Interviewer: A phenylalanine stands out on a strand of our target, the F0F1 ATP synthase epsilon subunit from Peptacetobacter hominis. The target sequence is: MKGGEIMRDSLHVKIMTPDRIFFEGESESVTVKTGGGDRQILLNRRPFSSKINPGIVKLKIDGKEKKLATAGGFINTEYKSVTIVTHYATWETEQA

The starting binder, a nanobody numbered sequentially along its chain, is: EVQLVESGGGLVQAGGSLRLSCVASGIDLSRGPTAWYRQPPGNERDWVATIWGDDTDYADSVKGRFTVSRDNAKNTLYLQMNSLEPEDTATYYCWDFRERIWGQGTLVTVSS

Structure prediction before any mutation:
Amino acid sequence: MKGGEIMRDSLHVKIMTPDRIFFEGESESVTVKTGGGDRQILLNRRPFSSKINPGIVKLKIDGKEKKLATAGGFINTEYKSVTIVTHYATWETEQA
Amino acid sequence: EVQLVESGGGLVQAGGSLRLSCVASGIDLSRGPTAWYRQPPGNERDWVATIWGDDTDYADSVKGRFTVSRDNAKNTLYLQMNSLEPEDTATYYCWDFRERIWGQGTLVTVSS
């Protein structure tokens, strides 16, 4: 058995655009850009909601950092989950 | 059954104002993100504005002219459109991110 899946000690993350669920899965953390700077969301932290600025959203999946660009939007967090709503998102492996 | 119903569209001269309404049933608009989109004739739907809780965000093309708001008692989303331009001509749609549903739309025509 793989330890990550058995542990179930990660955030359930949903990132939505109007045309689809861009990403839904588990992440150890989420980092977003807010008006007050970058903010990292971890498991079992106090819920909050905020507008997020355009820029990079960072996820930590299976110990690896994954990055996506968003056009900004909104974040809502609960103790075990994160929801991000944006009108545009793309993975940061894009070349020119 | 979740439904969104837009109203308030019509014909208006450039520089004028309109207020659109989106009445929701079967879902509480105060508890999740909802948005206005618009579809200009012959084009795809474009994002206009989003509201989630007390936070709002706008497309650059409408910022400063349009205001999205919500009346929780009436479970109704509003779009106040001021300083209308011919480029604002479109069918305007209400969208709910949780249920992933659209309303039927309301047509706004801005004449020069």

How do they meet?

Designer: Every structure and binding effect we discuss is a computational prediction, not a measurement. The binder's CDR2 loop gathers around that phenylalanine, target Phe74, and neighboring Lys51. CDR3 covers target Met16 through Arg20, while framework Tyr37 and Trp47 touch target Pro18 and His87. Each variant is compared with the best design so far, which we call the reference.

Interviewer: What happens with the binder substitutions W52V and R100Q?

Designer: They are predicted to impair binding. In the reference, CDR2 Trp52 spans target Phe74, Ile75, Asn76, Thr83 and Val85, while CDR3 Arg100 hydrogen-bonds to the target's Asp19 backbone. Both replacements are shorter and may not reach, but the variant has no reliable placement to show this.

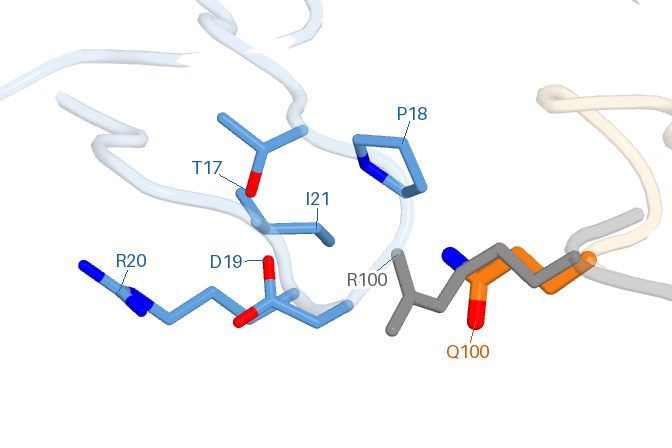
R100Q overlaid on the reference pose near target Thr17 to Ile21, with the old side chain gray, the new one orange and target residues blue. In every panel, a dashed line is a polar contact in that particular model; the text follows the consensus of the predictions, so the two can differ.

Interviewer: And W52I with W95R?

Designer: The predicted effect is strongly negative, and the binding geometry becomes uncertain. Trp52 loses its broad ring, and CDR3 Trp95, which lay against target Pro18, becomes charged. Either could be responsible.

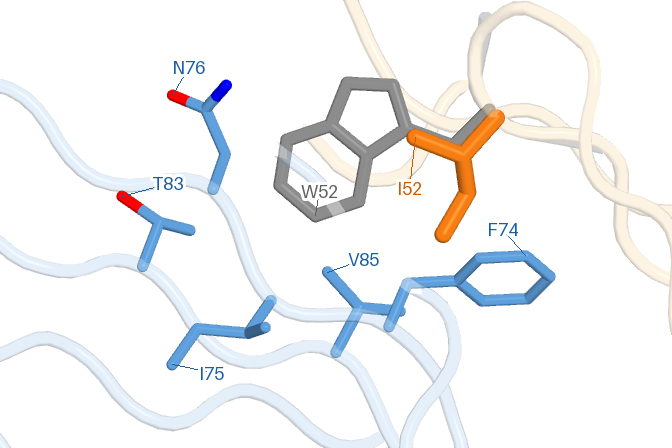
W52I overlaid on the reference pose beside target Phe74, Asn76 and Val85.

Interviewer: What about G32L, D55M and F97Y?

Designer: The modelled interface improves greatly, making this the reference. In CDR2, Asp55 touched only target Phe74, whereas Met55 also reaches Ser49 and Ser50. A flexible, nonpolar chain plausibly suits that ring better than a carboxylate. CDR3 Tyr97 keeps the phenylalanine's contacts with target Met16, Pro18 and Val85 and adds Thr17, while binder Arg100 gains a hydrogen bond to the Pro18 backbone. CDR1 position 32 has no consistent contact before or after. The three substitutions share the credit.

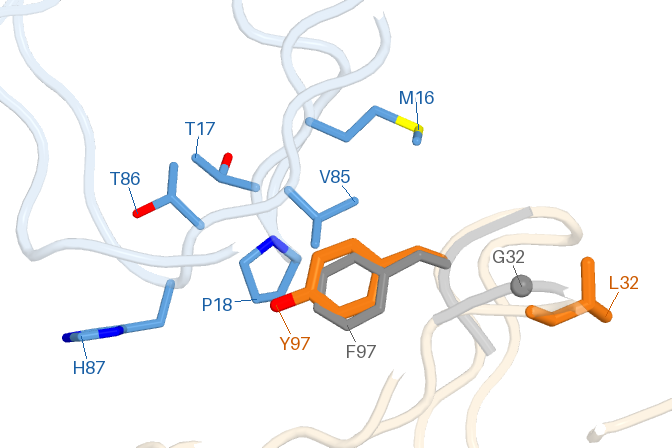
F97Y and G32L, with target Met16, Thr17, Pro18 and Val85.

Interviewer: How do W52F and G53R fare?

Designer: They are computed to be unfavorable. Phe52 keeps target Phe74 and Asn76 but lets go of Thr83 and Val85. CDR2 Arg53 hydrogen-bonds to target Ser49 and Asn76, where glycine made no lasting contact. Meanwhile, binder Tyr97 leaves target Thr17, and Arg100 loses its bonds to the Thr17 and Pro18 backbone.

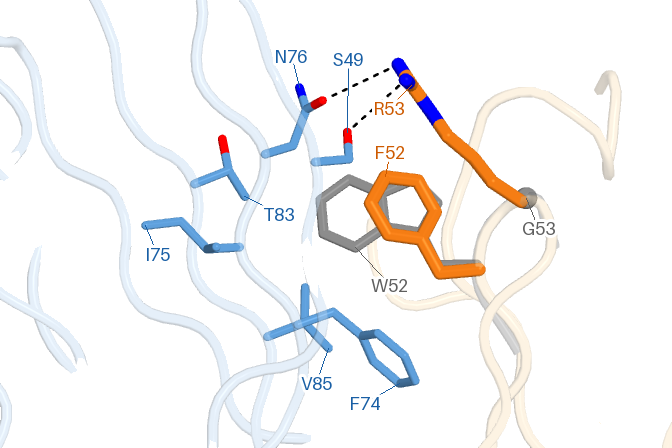
W52F and G53R, with target Ser49, Phe74 and Asn76.

Interviewer: And G53R alone?

Designer: It is predicted to be deleterious. Arg53 again bonds to target Ser49 and Asn76, and binder Arg100 gains a bond to the target's Asp19 backbone, so the contacts don't explain the result. Perhaps the loop needs glycine's flexibility.

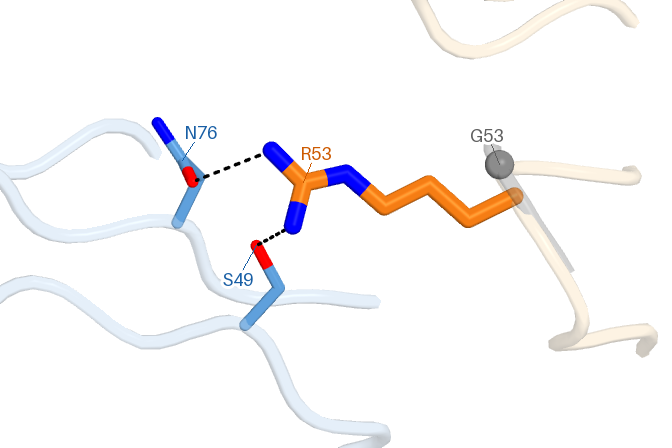
G53R beside target Ser49 and Asn76.

Interviewer: What do T56Q, D57E and R100Q do?

Designer: The modelled interface deteriorates. In CDR2, position 56 goes from grazing target Lys51 to a backbone hydrogen bond with it, and Glu57 preserves the aspartate's salt bridge to that lysine. Arg100, however, bonded to the backbone of target Thr17, Pro18 and Arg20 and touched Ile21, while glutamine holds only Arg20. Losing arginine's reach and multiple donors is a likely cause, though it isn't isolated.

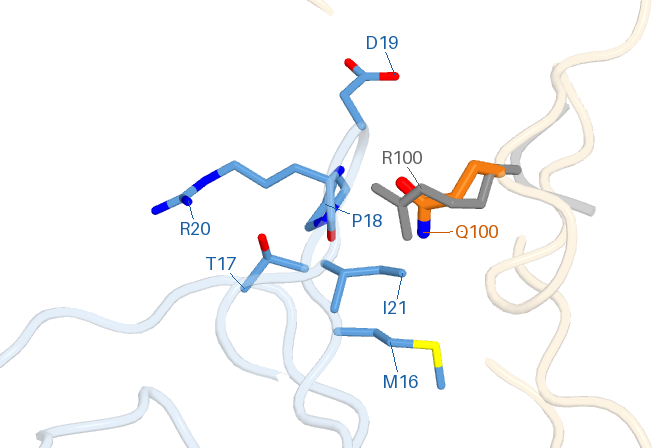
R100Q beside target Thr17, Pro18, Arg20 and Ile21.

Interviewer: What about P33A?

Designer: It is predicted to be beneficial and is carried forward. This CDR1 position touches target Val85 with either side chain, but binder Tyr97 now hydrogen-bonds to the target's Thr86 backbone. Removing proline's rigid ring may let the neighboring loops settle differently.

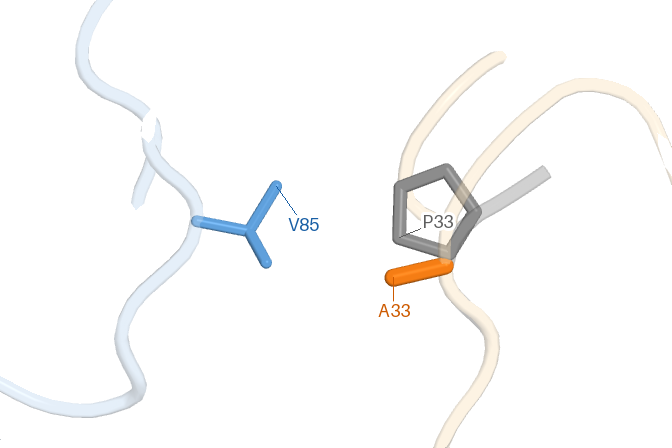
P33A beside target Val85.

Interviewer: And D57Y with W95I?

Designer: They are computed to be highly unfavorable, with no dependable binding pose. Tyrosine cannot reproduce Asp57's salt bridge to target Lys51, and isoleucine lacks the flat face that Trp95 offered target Pro18.

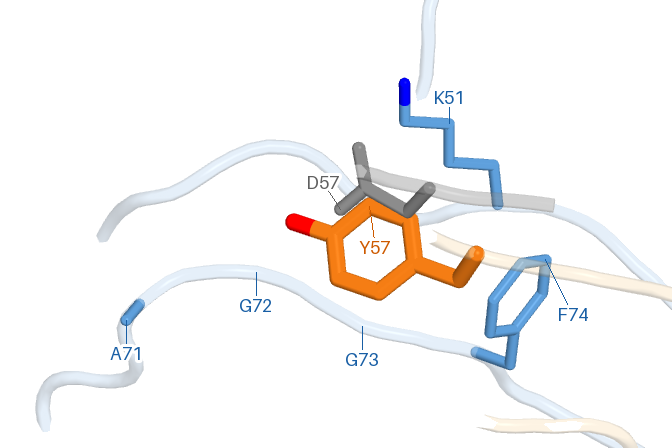
D57Y near target Lys51, Gly73 and Phe74.

Interviewer: What comes of W95M and Y97R?

Designer: Predicted binding is severely impaired, and the new contacts can't be trusted. Both CDR3 rings beside target Pro18 are gone, and arginine would bring a charge to the nonpolar patch around target Met16 and Val85.

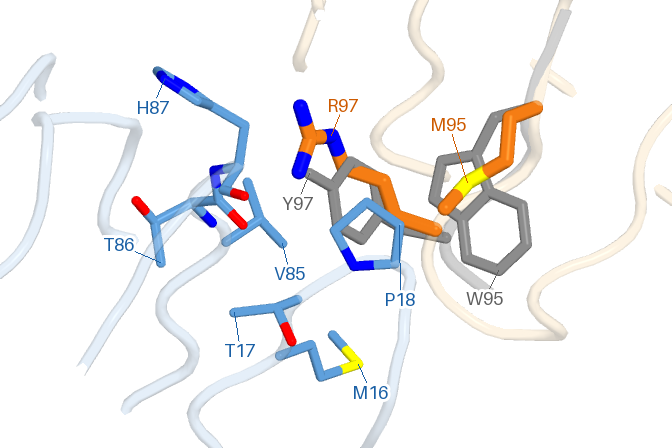
Y97R and W95M overlaid on the reference pose near target Met16, Pro18 and Val85.

Interviewer: How about D57G and W95G?

Designer: The predicted effect is very negative, and the binder's position is unresolved. Glycine removes both the charge facing target Lys51 and the ring against target Pro18, and may loosen the binder's backbone too.

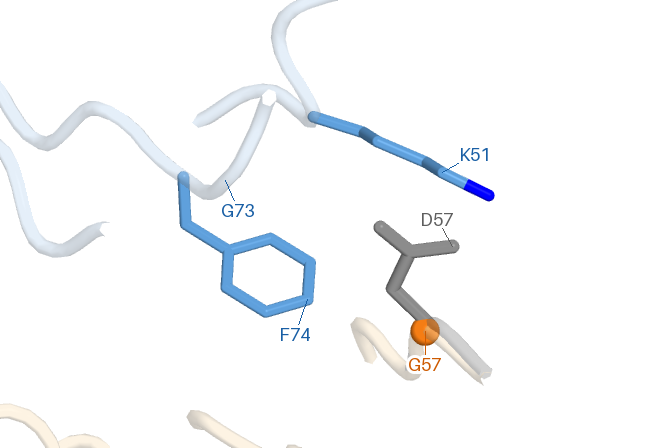
D57G overlaid on the reference pose near target Lys51, Gly73 and Phe74.

Interviewer: And M55I with Y97N?

Designer: That pair is predicted to be strongly deleterious and yields no credible arrangement. Branched isoleucine may not follow methionine's path along target Ser49, Ser50 and Phe74, while small, polar asparagine seems a poor cover for target Met16, Pro18 and Val85.

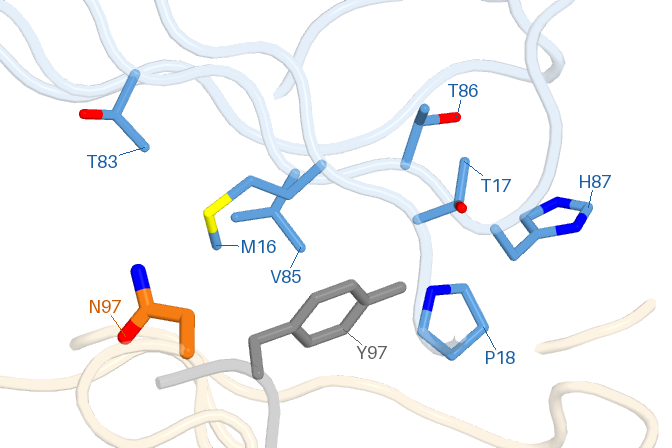
Y97N near target Met16, Pro18, Val85 and Thr86.

Interviewer: What does M55A do?

Designer: The modelled interface deteriorates sharply. Alanine still touches target Phe74 but no longer reaches Ser49 or Ser50. As a lone substitution, it suggests that methionine's length matters and that being nonpolar is not enough.

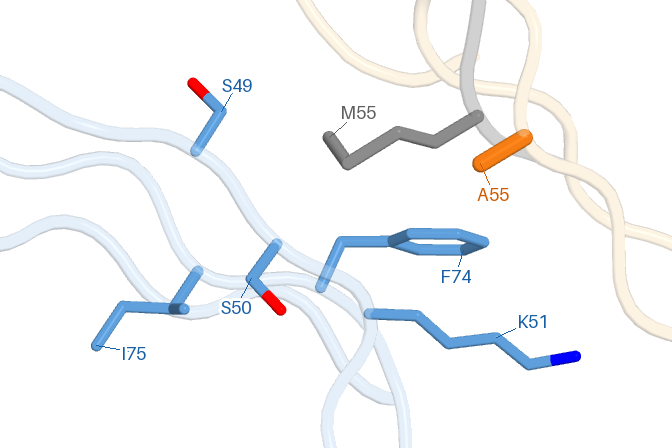
M55A beside target Ser49, Ser50 and Phe74.

Interviewer: What about W52F with R98A?

Designer: Together they are predicted to improve binding, and they enter the reference. Phe52 keeps target Phe74 and Asn76, adds Ser49, and gives up Thr83 and Val85. Binder Leu32 now takes over those two, as Ala33 eases away from Val85. CDR3 position 98 has no stable contact as arginine or alanine. The smaller ring may make room for leucine, but W52F also appeared in the unfavorable pairing with G53R, so its own effect is unknown.

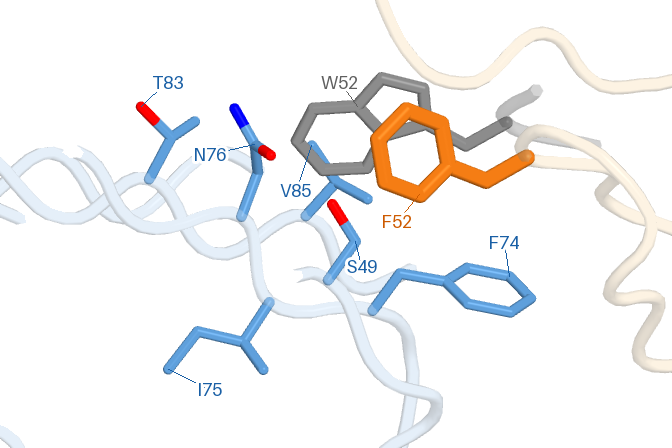
W52F among target Ser49, Phe74, Asn76, Thr83 and Val85.

Interviewer: And Y97F?

Designer: Its predicted effect is negative. The ring still meets target Met16, Thr17, Pro18 and Val85, but the hydrogen bond to the Thr86 backbone disappears. That points to a useful role for tyrosine's hydroxyl.

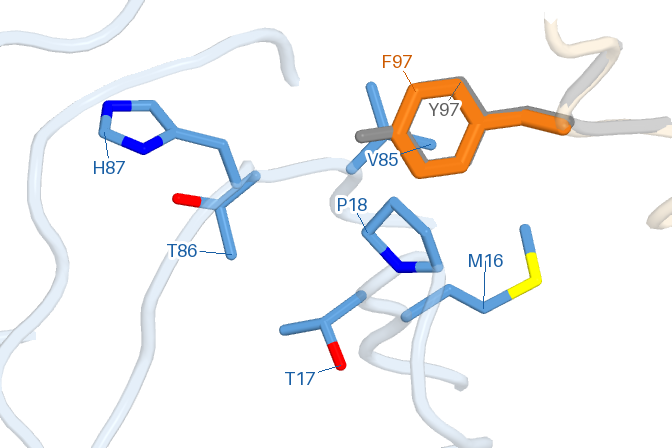
Y97F beside target Met16, Pro18, Val85 and Thr86.

Interviewer: How do L32I and T56F turn out?

Designer: They are computed to be very unfavorable. Leu32 rested against target Thr83 and Val85, whereas isoleucine only brushes Met16 and Val85. Phe56 skims target Lys51 and Phe74, without the backbone hydrogen bond that Thr56 made to Lys51. Altered branching or added bulk could be disturbing the fit.

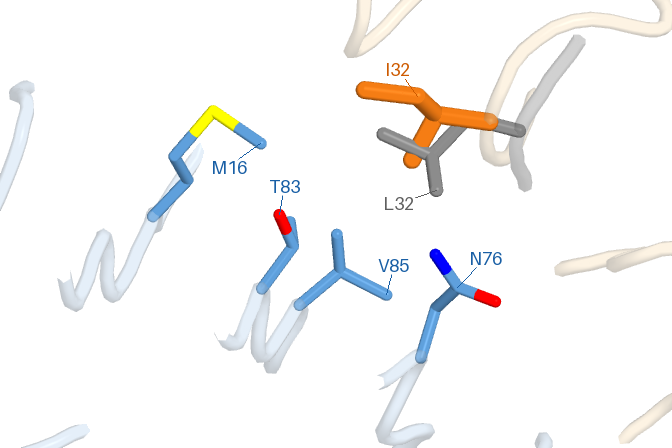
L32I near target Met16, Thr83 and Val85.

Interviewer: What about Y97N by itself?

Designer: It is predicted to impair binding greatly. Asparagine retains only target Val85, losing Met16, Thr17, Pro18 and the Thr86 bond. Binder Phe52 also leaves target Ser49, and binder Arg100 leaves target Ile21, suggesting that the ring helps seat the wider interface.

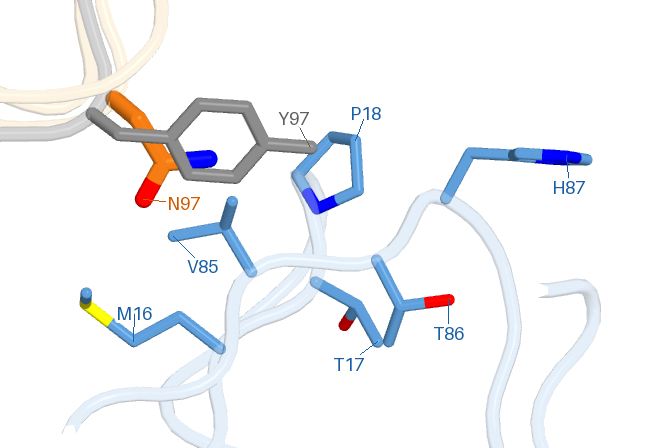
Y97N with target Met16, Thr17, Pro18 and Val85.

Interviewer: And Y97M?

Designer: The modelled interface deteriorates markedly. Methionine reaches target Met16 and Val85 but misses Thr17, Pro18 and the Thr86 bond. Binder Leu32 loses target Thr83 and Val85, and Phe52 loses target Ser49. A nonpolar chain apparently cannot stand in for an aromatic ring here.

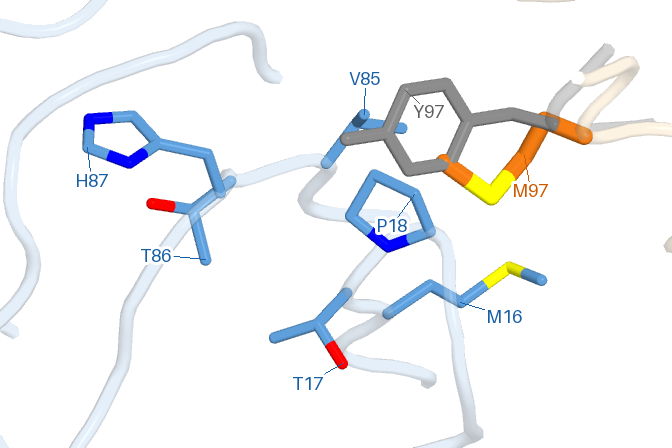
Y97M with target Met16, Pro18, Val85 and Thr86.

Interviewer: What happens with A33Y and F52D?

Designer: The pair is predicted to be highly deleterious, leaving the docking in doubt. Tyrosine may crowd the spot where Ala33 grazed target Val85, and aspartate puts a charge where Phe52 lay against target Ser49, Phe74 and Asn76.

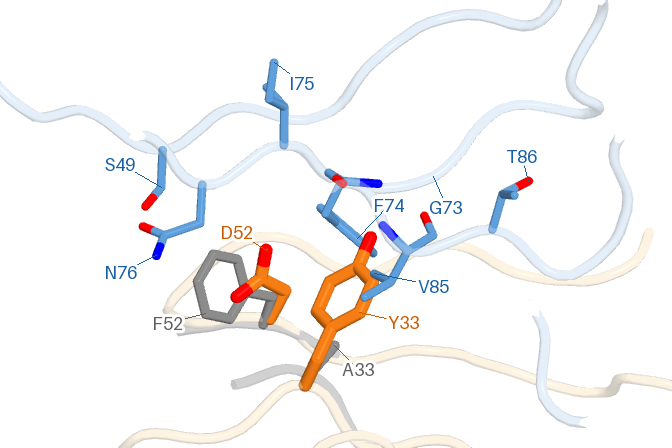
F52D and A33Y overlaid on the reference pose near target Ser49, Phe74, Asn76 and Val85.

Interviewer: And Y97I with R100E?

Designer: The predicted effect is strongly negative. Ile97 keeps only target Met16 and Val85. Glu100 touches Met16 and forms a salt bridge with target Lys14, but loses arginine's contacts with Arg20 and Ile21 and its backbone bonds, as expected for a carboxylate that cannot donate to carbonyls. Binder Leu32 also leaves target Thr83 and Val85.

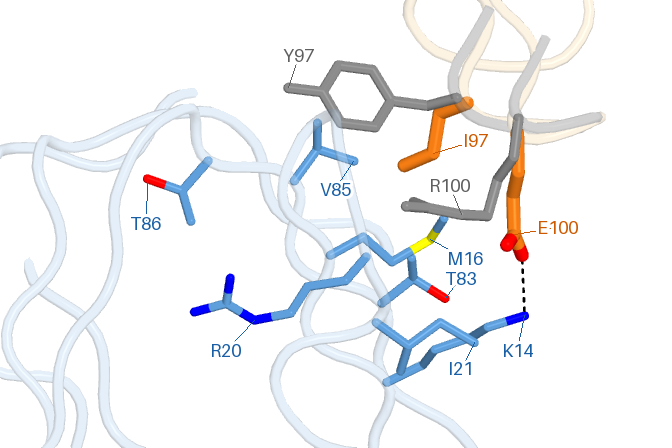
Y97I and R100E, with target Lys14, Met16, Arg20 and Val85.

Interviewer: Which design is best overall?

Designer: The one carrying G32L, P33A, W52F, D55M, F97Y and R98A. Its interface is confidently modelled, and it is predicted to bind far better than the start. Its sequence is: EVQLVESGGGLVQAGGSLRLSCVASGIDLSRLATAWYRQPPGNERDWVATIFGDMTDYADSVKGRFTVSRDNAKNTLYLQMNSLEPEDTATYYCWDYAERIWGQGTLVTVSS

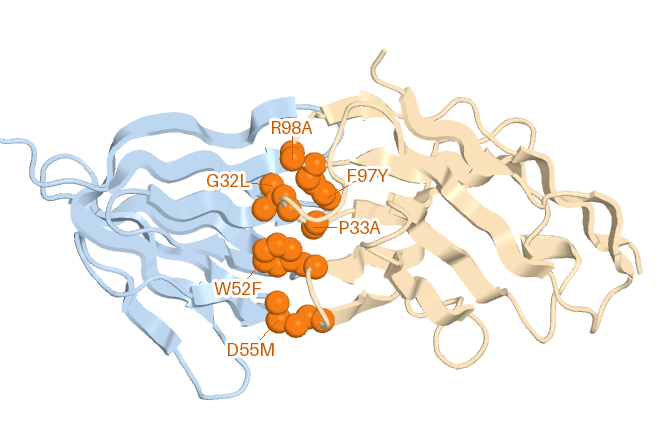
The final complex, with the target pale blue, the binder pale orange and side chains that differ from the start as orange spheres.

Interviewer: So what does this target want from a binder?

Designer: The predictions favor nonpolar coverage of two patches, edged with hydrogen bonds. The clearest preferences are tyrosine at binder position 97, covering target Met16, Pro18 and Val85 while bonding to the Thr86 backbone, and a long methionine at 55, running from target Phe74 to Ser49. Alanine is favored over proline at 33, and glycine over arginine at 53.

Other preferences rest on combined substitutions and are less certain: an aromatic ring at 52 against target Phe74, leucine at 32 over Thr83 and Val85, an acid at 57 for Lys51, tryptophan at 95 against Pro18, and arginine at 100 along the backbone from Thr17 to Arg20. The predictions argue against removing those rings, shortening the methionine, or putting charge on the nonpolar patches, and a new hydrogen bond or salt bridge does not by itself make a design better.